The target is a helicase from Microscilla.

Target sequence: MQSGGAIPVGAAWKQSFEALKAFNEEHGHFRLSKKQPRQKGLSHWVDHQRACFKKGILSTVKINLLNSIGFVWNPPKIKKTN

Starting antibody Fv, with each chain numbered sequentially: VH: DVQLQESGPSLVKPSQTLSLTCSVTGDSVSRGEWSWIRKFPGNRLEYMGYVNLRGKTYYNPSLKSRISITRDTSKNQYYLDLNSVTTEDTATYYCANLQKYYWGQGTLVTVSA VL: DIVLTQSPATLSVTPGNSVSLSCRASQSVEALLHWYQQKSHESPRLLIKFANQLQSGIPSRFSGSGSGTDFTLSINSVETEDFGMYFCQQLNSDAQTFGGGTKLEIK

The two are predicted to dock like this:
């Protein structure tokens, strides 16, 4: 069970968080593609975190963890011009 | 451009309720998580609790039976009520948003007969 | 609750010298640790967020290191404006806690 040591959240959530952290370290952003099979699940997870944050139901520790890696809660829209 | 300002009495008698207001400008209390922190004589800081955008609260267990944190989104304010105070509650009280790193200036409240 | 133990309680230093302040957590807080400075009659000022990220507007003589349970705030070439209290804060639980502080004073 989560021992209360290094991980204040459940193991499944922490696994997805670590995957997102690794993605950001590799790519320098948080823009995942639902069209790439390896990214699809994580992309849905990110959408869920943003939705929970907007609704105020995301726990404080989860918010702090996502902030610690520079997570973007409201990503800018992709510009269509030029 | 965000300011937090504490207001309320500077002197409260033992057994009374300490009531403070945090007025927020430049951001909305209807978003995020809004906290109270106090600093005792001798420079010890204690996290007291928060209220978030859904009205969910967290209270430090040491204060749980005595503390209430509420908000009024129409006035863009949030509040601290601490019941049954003693001289050990004498402290400087801060309102803060610890996710965006906004702190009020702090207000000293002395609990004395 | 996660206890943060800061050492030393008081640190006397001659301006121009470098110092390190310690913060130890009773259990891992990962990188969820902030460092604040507080001078008399002022609110806390954030110096370092998330263990090692220098806050905008803070001089580069301040730096942070560590993760898990052992954290260090370093001040390279202390200036007279740096004297005051220093606190660590952990955010790895709803029960956020602060260390007892280190007073940095002129030798």
């Amino acid at each position: 069970m989560q021992s209360g040591g290094a991980i204040p959240v459940g193991a499944a959530w922490k696994q997805s968080f670590e995957a997102l952290k690794a993605f950001n370290e590799e790519h320098g952003h948080f823009r995942l593609s639902k069209k790439q099979p390896r990214q699809k699940g994580l992309s849905h997870w990110v959408d869920h975190q943003r939705a929970c944050f907007k609704k105020g139901i995301l726990s404080t520790v989860k918010i702090n963890l996502l902030n610690s890696i520079g997570f973007v809660w409201n990503p800018p829209k992709i510009k269509k011009t030029n | 451009d965000v300011q937090l300002q504490e207001s309320g009495p500077s002197l409260v008698k033992p057994s009374q309720t300490l009531s403070l207001t945090c007025s927020v400008t430049g951001d909305s209390v209807s978003r995020g998580e809004w906290s109270w922190i106090r600093k005792f004589p001798g420079n010890r800081l204690e996290y007291m609790g928060y209220v978030n955008l859904r009205g969910k609260t967290y209270y430090n267990p040491s204060l749980k039976s005595r503390i209430s944190i509420t908000r009024d989104t129409s006035k863009n304010q949030y509040y601290l009520d601490l019941n049954s105070v003693t001289t050990e509650d004498t402290a400087t009280y801060y309102c803060a948003n610890l996710q965006k790193y906004y702190w009020g200036q702090g207000t000293l409240v002395t609990v004395s007969a | 609750d996660i206890v943060l133990t800061q050492s030393p309680a008081t640190l006397s230093v001659t301006p121009g010298n470098s110092v390190s302040l310690s913060c130890r957590a009773s259990q891992s807080v990962e990188a969820l640790l902030h460092w604040y400075q507080q001078k008399s009659h002022e609110s806390p000022r954030l110096l370092i967020k998330f263990a090692n990220q220098l806050q905008s507007g803070i001089p580069s003589r301040f730096s942070g290191s560590g993760s898990g349970t052992d954290f260090t705030l370093s001040i390279n070439s202390v200036e007279t404006e740096d004297f005051g209290m220093y606190f660590c804060q952990q955010l790895n639980s709803d029960a956020q806690t602060f260390g007892g502080g280190t007073k940095l004073e002129i030798k």

Every structure and binding effect described here is computed, not measured.

Is it true, as my colleague thinks, that changing light-chain Ala31 to Arg weakens the starting design's predicted binding?

No, the variant is predicted to bind more strongly, and it becomes the current lead. The alanine, in CDR-L1, has no lasting contact with the target. The arginine lies near target Lys21, where like charges would normally repel, so the contacts do not explain the gain.

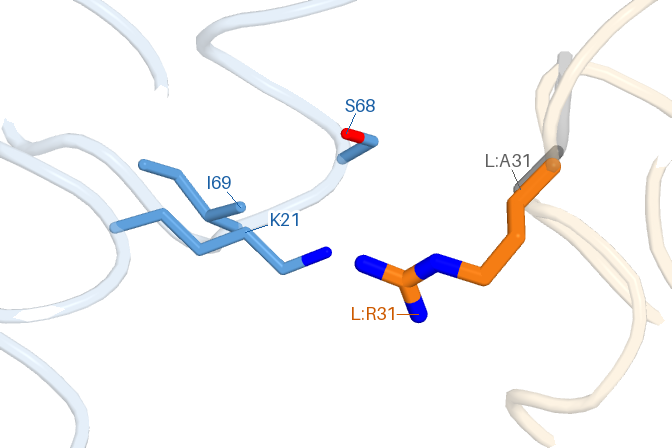
Light-chain Ala31 to Arg, with the old side chain in gray, the new one in orange, and target Lys21, Ser68 and Ile69 in blue. Only one of the repeated predictions is pictured each time, with dashes for its possible hydrogen bonds; the discussion ignores those that don't recur across predictions.

How would you classify the predicted effect of light-chain Ala95 to His on affinity: enhancing, neutral or detrimental?

Neutral, so the current lead stays. Neither side chain makes steady contact with the target from this CDR-L3 position, which probably leaves the added ring with little to do.

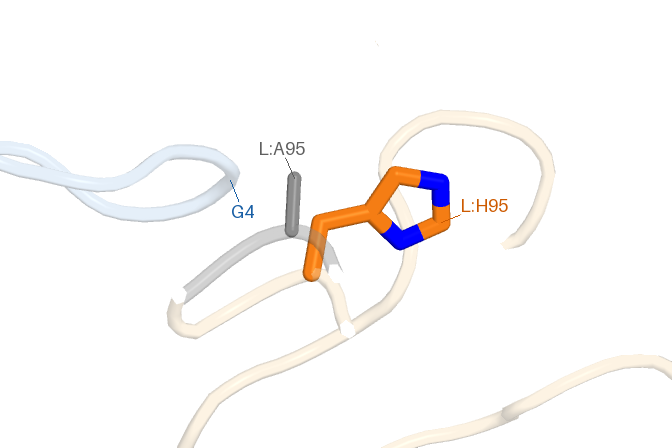
Light-chain Ala95 to His, with target Gly4.

Relative to the current lead, would heavy-chain Glu33 to Asp, with light-chain Leu91 to Thr and Ser93 to Gly, be expected to raise or lower binding?

Lower it, most likely by a wide margin, and the set is dropped. In the lead, heavy-chain Glu33 in CDR-H1 hydrogen-bonds to target Thr60 and rests against it. In CDR-L3, light-chain Leu91 packs against target Asn64 and bonds to it through its own backbone, while light-chain Ser93 grazes target Ala6 and Val61. Shorter side chains may fall short of these partners, but the variant has no reliable modelled pose to confirm that.

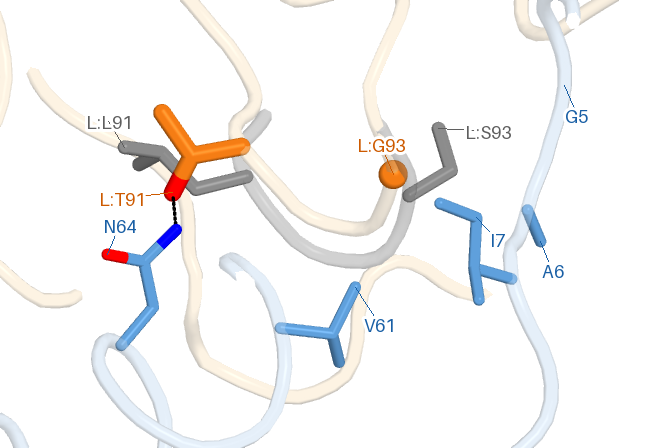
Light-chain Leu91 to Thr and Ser93 to Gly, with target Ala6, Val61 and Asn64.

Hypothetically, would heavy-chain Glu33 to Tyr make the current lead worse at binding or better?

Neither, by prediction, and the lead is unchanged. The tyrosine gives up the hydrogen bond to target Thr60, forms one to the backbone of target Leu58, and lays its ring against target Thr60 and Ile63. Meanwhile, heavy-chain Tyr50 loses its bond to target Thr60, and heavy-chain Arg54 its packing against target Gly56. The gains and losses plausibly cancel.

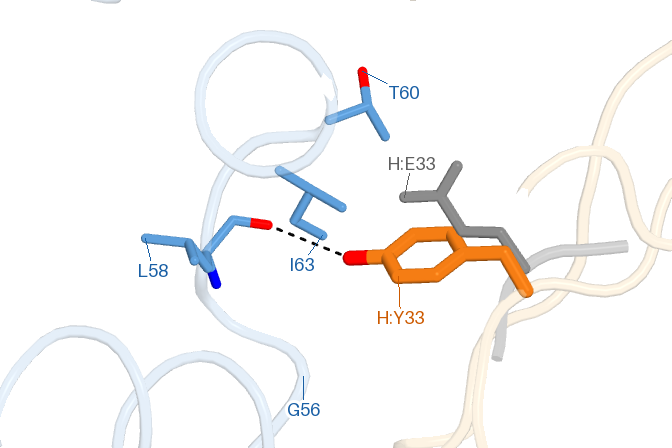
Heavy-chain Glu33 to Tyr, with target Leu58, Thr60 and Ile63.

Imagine a version that differs from the current lead only by heavy-chain Arg54 to Lys, heavy-chain Lys56 to Arg and light-chain Asp94 to Glu. How would its affinity compare?

Its predicted affinity is higher, and all three substitutions are carried forward. In CDR-H2, heavy-chain Arg54 lies along target Lys55, Gly56 and Ile57 and bonds to the backbone of the first, whereas its replacement keeps only the packing against target Lys55. Heavy-chain residue 56 shifts from grazing target Gln2 to skimming target Gly56, Leu58, Ser59 and Thr60. Light-chain residue 94 still brushes target Thr60 and Val61 but leaves target Ser3 and Gly5. These contacts give no clear reason for the gain, and no single substitution can be credited.

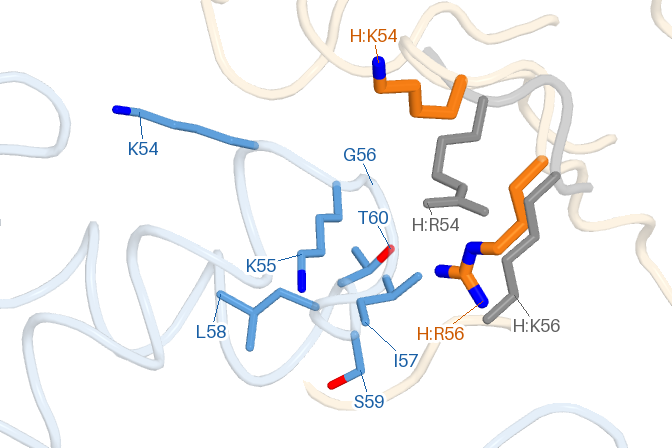
Heavy-chain Arg54 to Lys and Lys56 to Arg, with the target stretch from Lys54 through Thr60.

Can you tell me plainly whether light-chain Ser93 to Gly helps or harms binding?

It harms predicted binding severely, so the serine stays. Both residues only graze target Val61, leaving the loss unexplained by contacts. Serine may help hold the shape of CDR-L3, which the more flexible glycine could loosen.

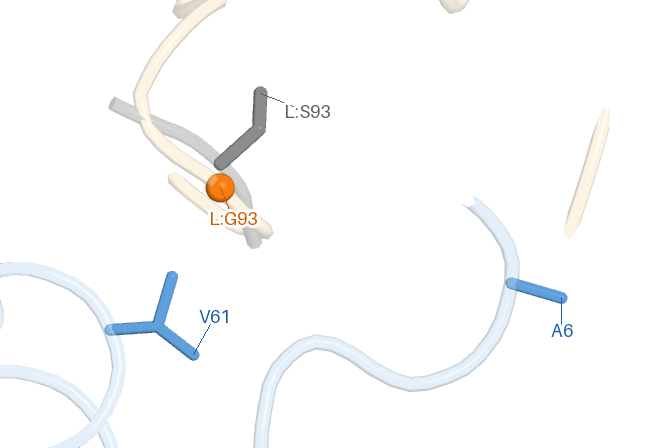
Light-chain Ser93 to Gly, with target Ala6 and Val61.

My colleague expects heavy-chain Tyr50 to Asp, with light-chain Leu32 to Ile, Phe50 to Ile and Ser93 to Val, to give poorer binding than the current lead. Do you agree?

Yes, predicted binding is far poorer, and none is kept. In the lead, heavy-chain Tyr50 hydrogen-bonds to target Thr60, and light-chain Ser93 brushes target Val61. Along the same target helix, light-chain Leu32 covers target Asn64 and Leu65, and light-chain Phe50 covers target Asn67 and Ser68. The variant cannot be placed with confidence. Removing two aromatic rings may spoil the fit, though the four effects cannot be separated.

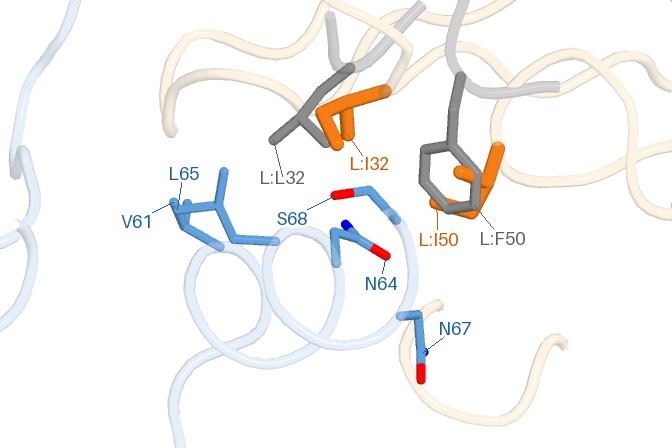
Light-chain Leu32 to Ile and Phe50 to Ile, with target Asn64, Leu65, Asn67 and Ser68.

Is the combination of heavy-chain Asn52 to Gln and Tyr58 to Asn with light-chain Leu32 to Phe and Glu94 to Phe enhancing, neutral or detrimental?

Strongly detrimental to computed affinity, so the lead stands. Beforehand, heavy-chain Asn52 bonds to the backbone of target Gly56, while heavy-chain Tyr58 has no steady partner. Light-chain Leu32 sits against target Asn64 and Leu65, and light-chain Glu94 skims target Thr60 and Val61. A longer amide could misplace the bond and the new rings could crowd the helix, but no dependable pose emerges to check either idea.

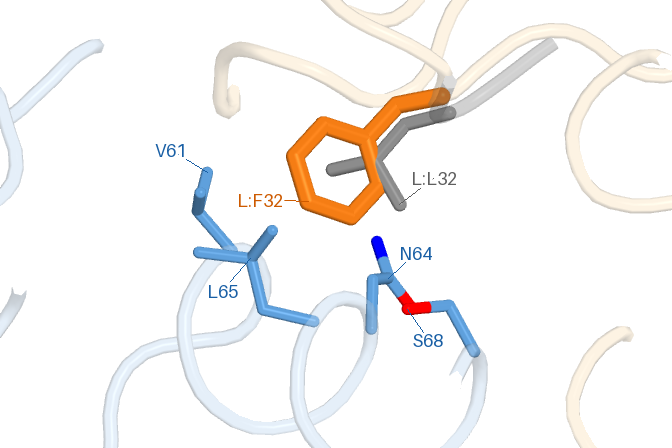
Light-chain Leu32 to Phe, laid onto the earlier design's pose, with target Val61, Asn64, Leu65 and Ser68.

Would heavy-chain Gln99 to Asn, with light-chain Leu32 to Thr and Ala95 to Gly, be expected to raise or lower binding relative to the current lead?

Lower it sharply, by prediction, and the set is discarded. In the lead, heavy-chain Gln99 in CDR-H3 just reaches target Ile63 and Asn64, and light-chain Ala95 has no regular contact. Only light-chain Leu32 packs firmly, against target Asn64 and Leu65. A small, polar threonine may cover that patch less well, although the variant's placement is uncertain and the other substitutions could contribute.

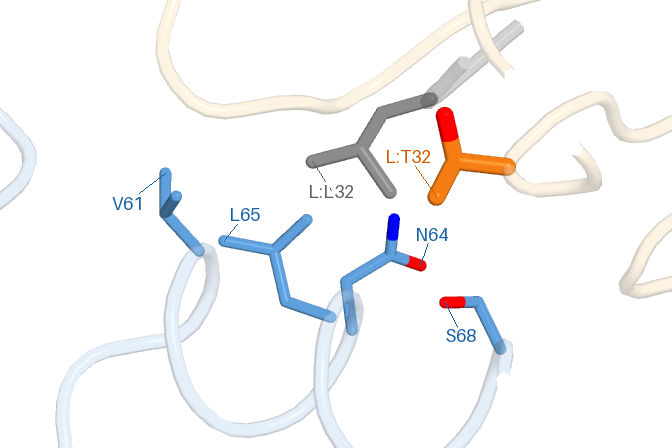
Light-chain Leu32 to Thr, with target Val61, Asn64, Leu65 and Ser68.

Hypothetically, would heavy-chain Leu53 to Tyr and Arg56 to Pro, with light-chain Glu94 to Ile and Gln96 to Tyr, make binding worse or better?

Much worse, as modelled, so the lead is retained. There, heavy-chain Leu53 leans on target Gly56, and the other three residues make glancing contacts at or around target Thr60. The variant finds no convincing pose. Proline may distort CDR-H2, or the loss of charged and amide groups may suit this polar patch poorly.

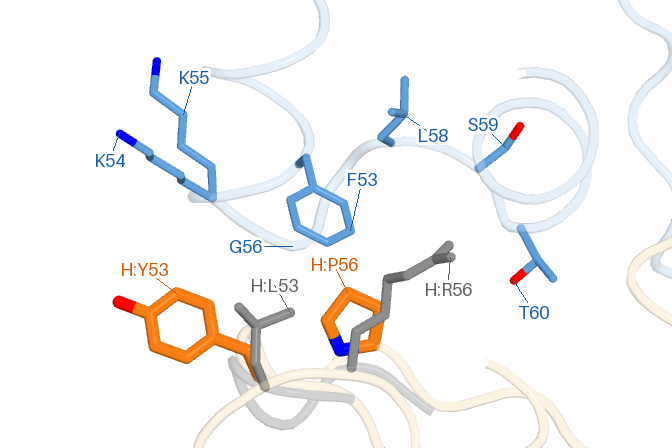
Heavy-chain Leu53 to Tyr and Arg56 to Pro, laid onto the earlier design's pose, with target Lys54, Gly56, Leu58 and Thr60.

Imagine the current lead altered only by light-chain Phe50 to Asn. How would its affinity compare?

Its predicted affinity is lower, so phenylalanine stays. The ring, in CDR-L2, spans target Asn67 and Ser68, whereas asparagine reaches only the serine. A broad, flat side chain seems to suit this part of the helix, even though both target residues are polar.

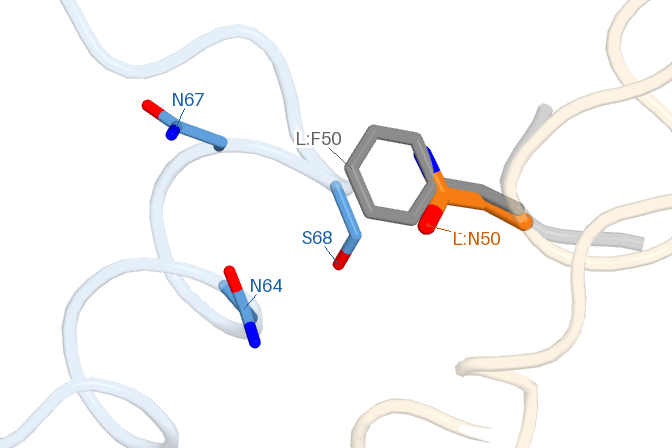
Light-chain Phe50 to Asn, with target Asn64, Asn67 and Ser68.

Plainly put, does heavy-chain Leu98 to Gln help or harm?

Neither, really: predicted binding is about the same, and the lead keeps its leucine. This CDR-H3 position has no persistent target contact before or after, which probably explains why the change in polarity matters little.

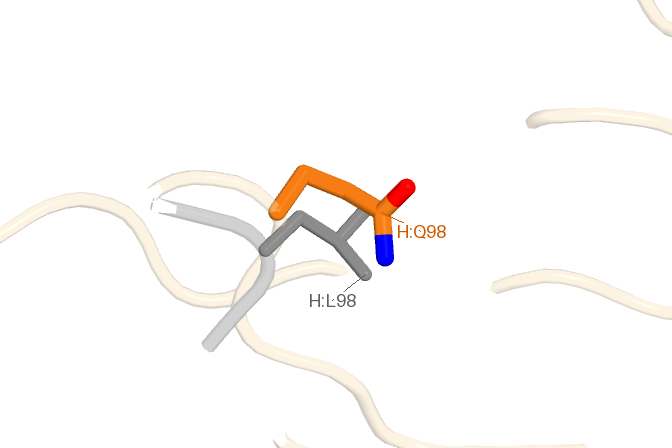
Heavy-chain Leu98 to Gln, with no target residue near enough to draw.

Is my colleague justified in expecting heavy-chain Asn52 to Gly, with light-chain Leu32 to Pro and Ala95 to Asp, to weaken the current lead's binding?

Yes, computed binding is far weaker, and the set is rejected. Glycine lacks the amide with which heavy-chain Asn52 can bond to the backbone of target Gly56. Proline may bend CDR-L1 where light-chain Leu32 meets target Asn64 and Leu65, while light-chain Ala95 has no steady contact to lose. Without a trustworthy pose for the variant, the cause remains open.

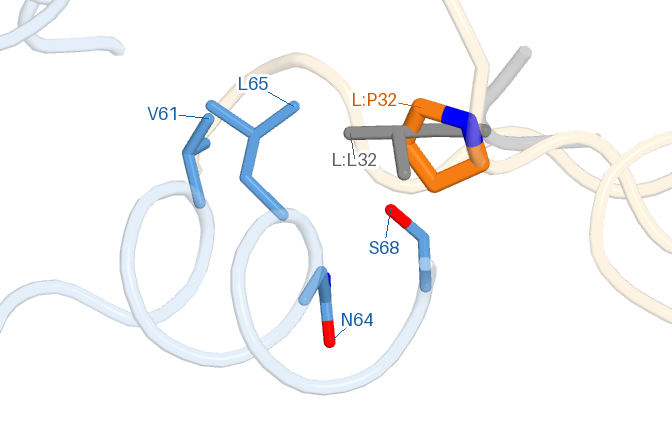
Light-chain Leu32 to Pro, laid onto the earlier design's pose, with target Val61, Asn64, Leu65 and Ser68.

How would you classify heavy-chain Lys54 to Asp, Arg56 to His and Gln99 to Leu, together with light-chain Leu91 to Tyr: enhancing, neutral or detrimental?

Highly detrimental to predicted affinity, so none is adopted. In the lead, heavy-chain Lys54 rests on target Lys55 and heavy-chain Arg56 skims the adjoining target loop. Heavy-chain Gln99 grazes target Ile63 and Asn64, and light-chain Leu91 holds that asparagine by packing and a backbone hydrogen bond. A bulky tyrosine might disturb this close fit, but the variant is not reliably positioned and any of the four could be responsible.

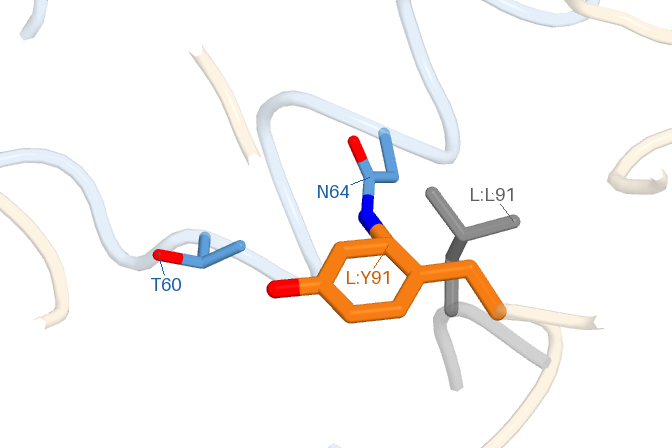
Light-chain Leu91 to Tyr, with target Thr60 and Asn64.

Relative to the current lead, would light-chain Phe50 to Leu be expected to raise or lower binding?

Lower it greatly, most likely, and the lead is unchanged. Phenylalanine lies across target Asn67 and Ser68, while the leucine variant has no well-defined pose. Since this substitution comes alone, it suggests that hydrophobicity is not enough here and that the ring's shape matters.

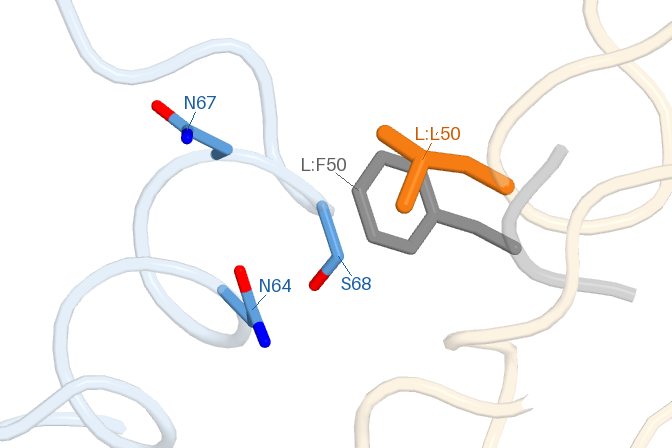
Light-chain Phe50 to Leu, with target Asn64, Asn67 and Ser68.

Suppose the current lead took heavy-chain Ser30 to Gly, Gly32 to Asp and Glu33 to Tyr, plus light-chain Glu30 to Gln. Would it bind worse or better?

Better, by prediction, and this version becomes the current lead. Heavy-chain positions 30 and 32 have no steady target contact in either form. Heavy-chain Tyr33 trades the glutamate's bond to target Thr60 for one to the backbone of target Leu58, and nestles against target Phe53, Thr60 and Ile63, a largely hydrophobic patch suited to a ring. Light-chain residue 30 loses its salt bridge to target Lys14 and now only brushes that lysine and target Leu65.

Elsewhere, heavy-chain Tyr50 switches from bonding with target Thr60 to packing against it, and light-chain Glu94 gains a bond to that threonine's backbone. Heavy-chain Arg56 settles on target Ile57, while heavy-chain Leu53 stops packing against target Gly56. The tyrosine substitution alone is neutral in an earlier lead, so the credit belongs to the set.

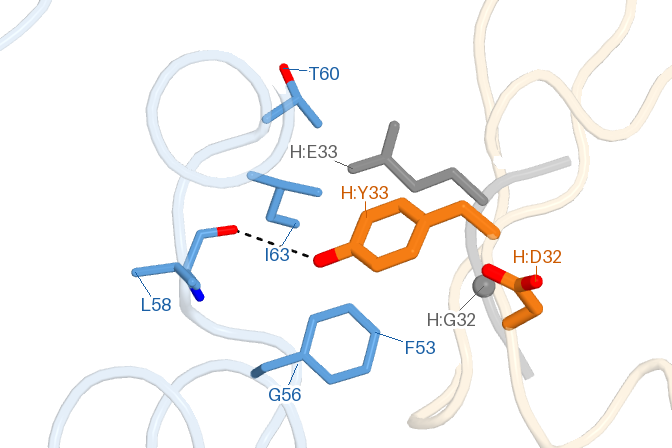
Heavy-chain Glu33 to Tyr and Gly32 to Asp, with target Phe53, Leu58, Thr60 and Ile63.

Picture a version differing from the current lead by heavy-chain Asn52 to Tyr, light-chain Phe50 to Tyr and light-chain Ser93 to His. How would its affinity compare?

Its modelled affinity is much lower, and it is set aside. Heavy-chain Tyr52 presses against target Gly56 without the asparagine's hydrogen bond. Light-chain Tyr50 still covers target Asn67 and Ser68, and light-chain His93 grazes target Val61 as serine does. Heavy-chain Leu53 moves from target Lys54 to target Gly56, heavy-chain Lys54 comes off target Lys55, and light-chain Glu94 loses its bond to the backbone of target Thr60. A displaced CDR-H2 is a plausible cause, but the light-chain substitutions may share the blame.

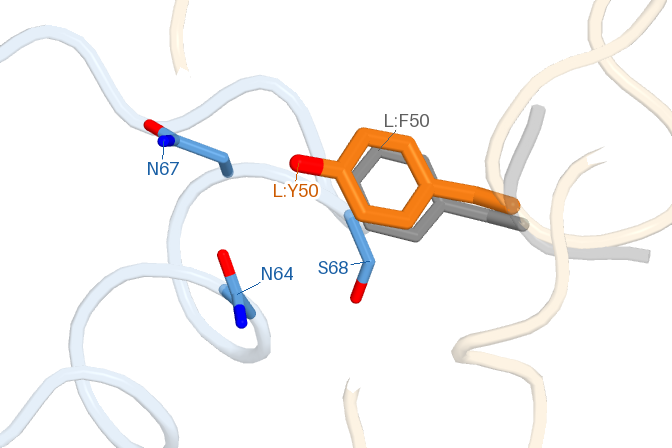
Light-chain Phe50 to Tyr, with target Asn64, Asn67 and Ser68.

In plain terms, does light-chain Phe50 to Arg help or harm binding?

It harms predicted binding badly and is not kept. Arginine retains the packing against target Ser68 but not target Asn67, and nearby light-chain Gln53 loses its hydrogen bond to the backbone of target Ser68. A flexible, charged side chain appears to be a poor stand-in for the rigid ring.

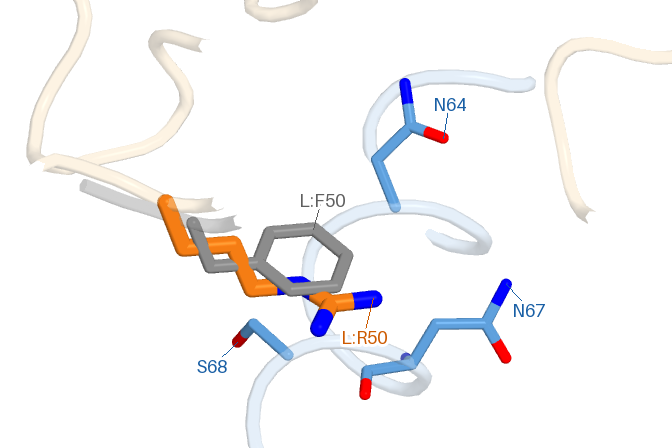
Light-chain Phe50 to Arg, with target Asn64, Asn67 and Ser68.

Which design comes out best overall?

It carries heavy-chain Ser30 to Gly, Gly32 to Asp, Glu33 to Tyr, Arg54 to Lys and Lys56 to Arg, with light-chain Glu30 to Gln, Ala31 to Arg and Asp94 to Glu. It is predicted to bind far better than the starting design, and its interface is modelled with confidence.

Final sequence: VH: DVQLQESGPSLVKPSQTLSLTCSVTGDSVGRDYWSWIRKFPGNRLEYMGYVNLKGRTYYNPSLKSRISITRDTSKNQYYLDLNSVTTEDTATYYCANLQKYYWGQGTLVTVSA VL: DIVLTQSPATLSVTPGNSVSLSCRASQSVQRLLHWYQQKSHESPRLLIKFANQLQSGIPSRFSGSGSGTDFTLSINSVETEDFGMYFCQQLNSEAQTFGGGTKLEIK

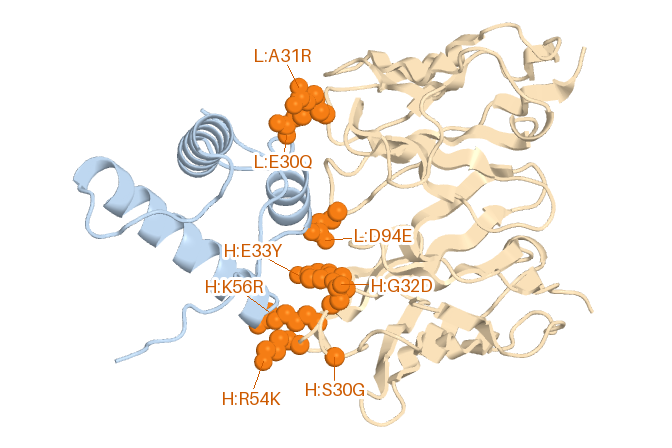
The whole final complex, with the target in pale blue, the binder in pale orange and the side chains that differ from the start as orange spheres.

What does this target want from a binder?

The predictions favor close coverage of the target helix from Thr60 through Ser68. Light-chain Leu32 and Leu91 supply aliphatic packing around target Asn64, and light-chain Phe50 lays a flat ring over target Asn67 and Ser68. Polar side chains add hydrogen bonds: light-chain Glu94 with target Thr60, heavy-chain Gln99 with target Asn67, and light-chain Gln53 with the backbone of target Ser68.

At the start of that helix and along the preceding loop, they favor aromatic heavy-chain Tyr33 and Tyr50 around target Thr60, and the short amide of heavy-chain Asn52 at the backbone of target Gly56. Heavy-chain Leu53, Lys54 and Arg56 pack against target Lys54, Lys55 and Ile57, respectively. Light-chain Arg31 and Ser93 are also favored, for reasons the contacts do not reveal.

The clearest things to avoid are Asn, Leu or Arg at light-chain position 50 and Gly at light-chain position 93. Replacing light-chain Leu32, light-chain Leu91 or heavy-chain Asn52 also accompanies large predicted losses, but only alongside other substitutions, so those warnings are less certain.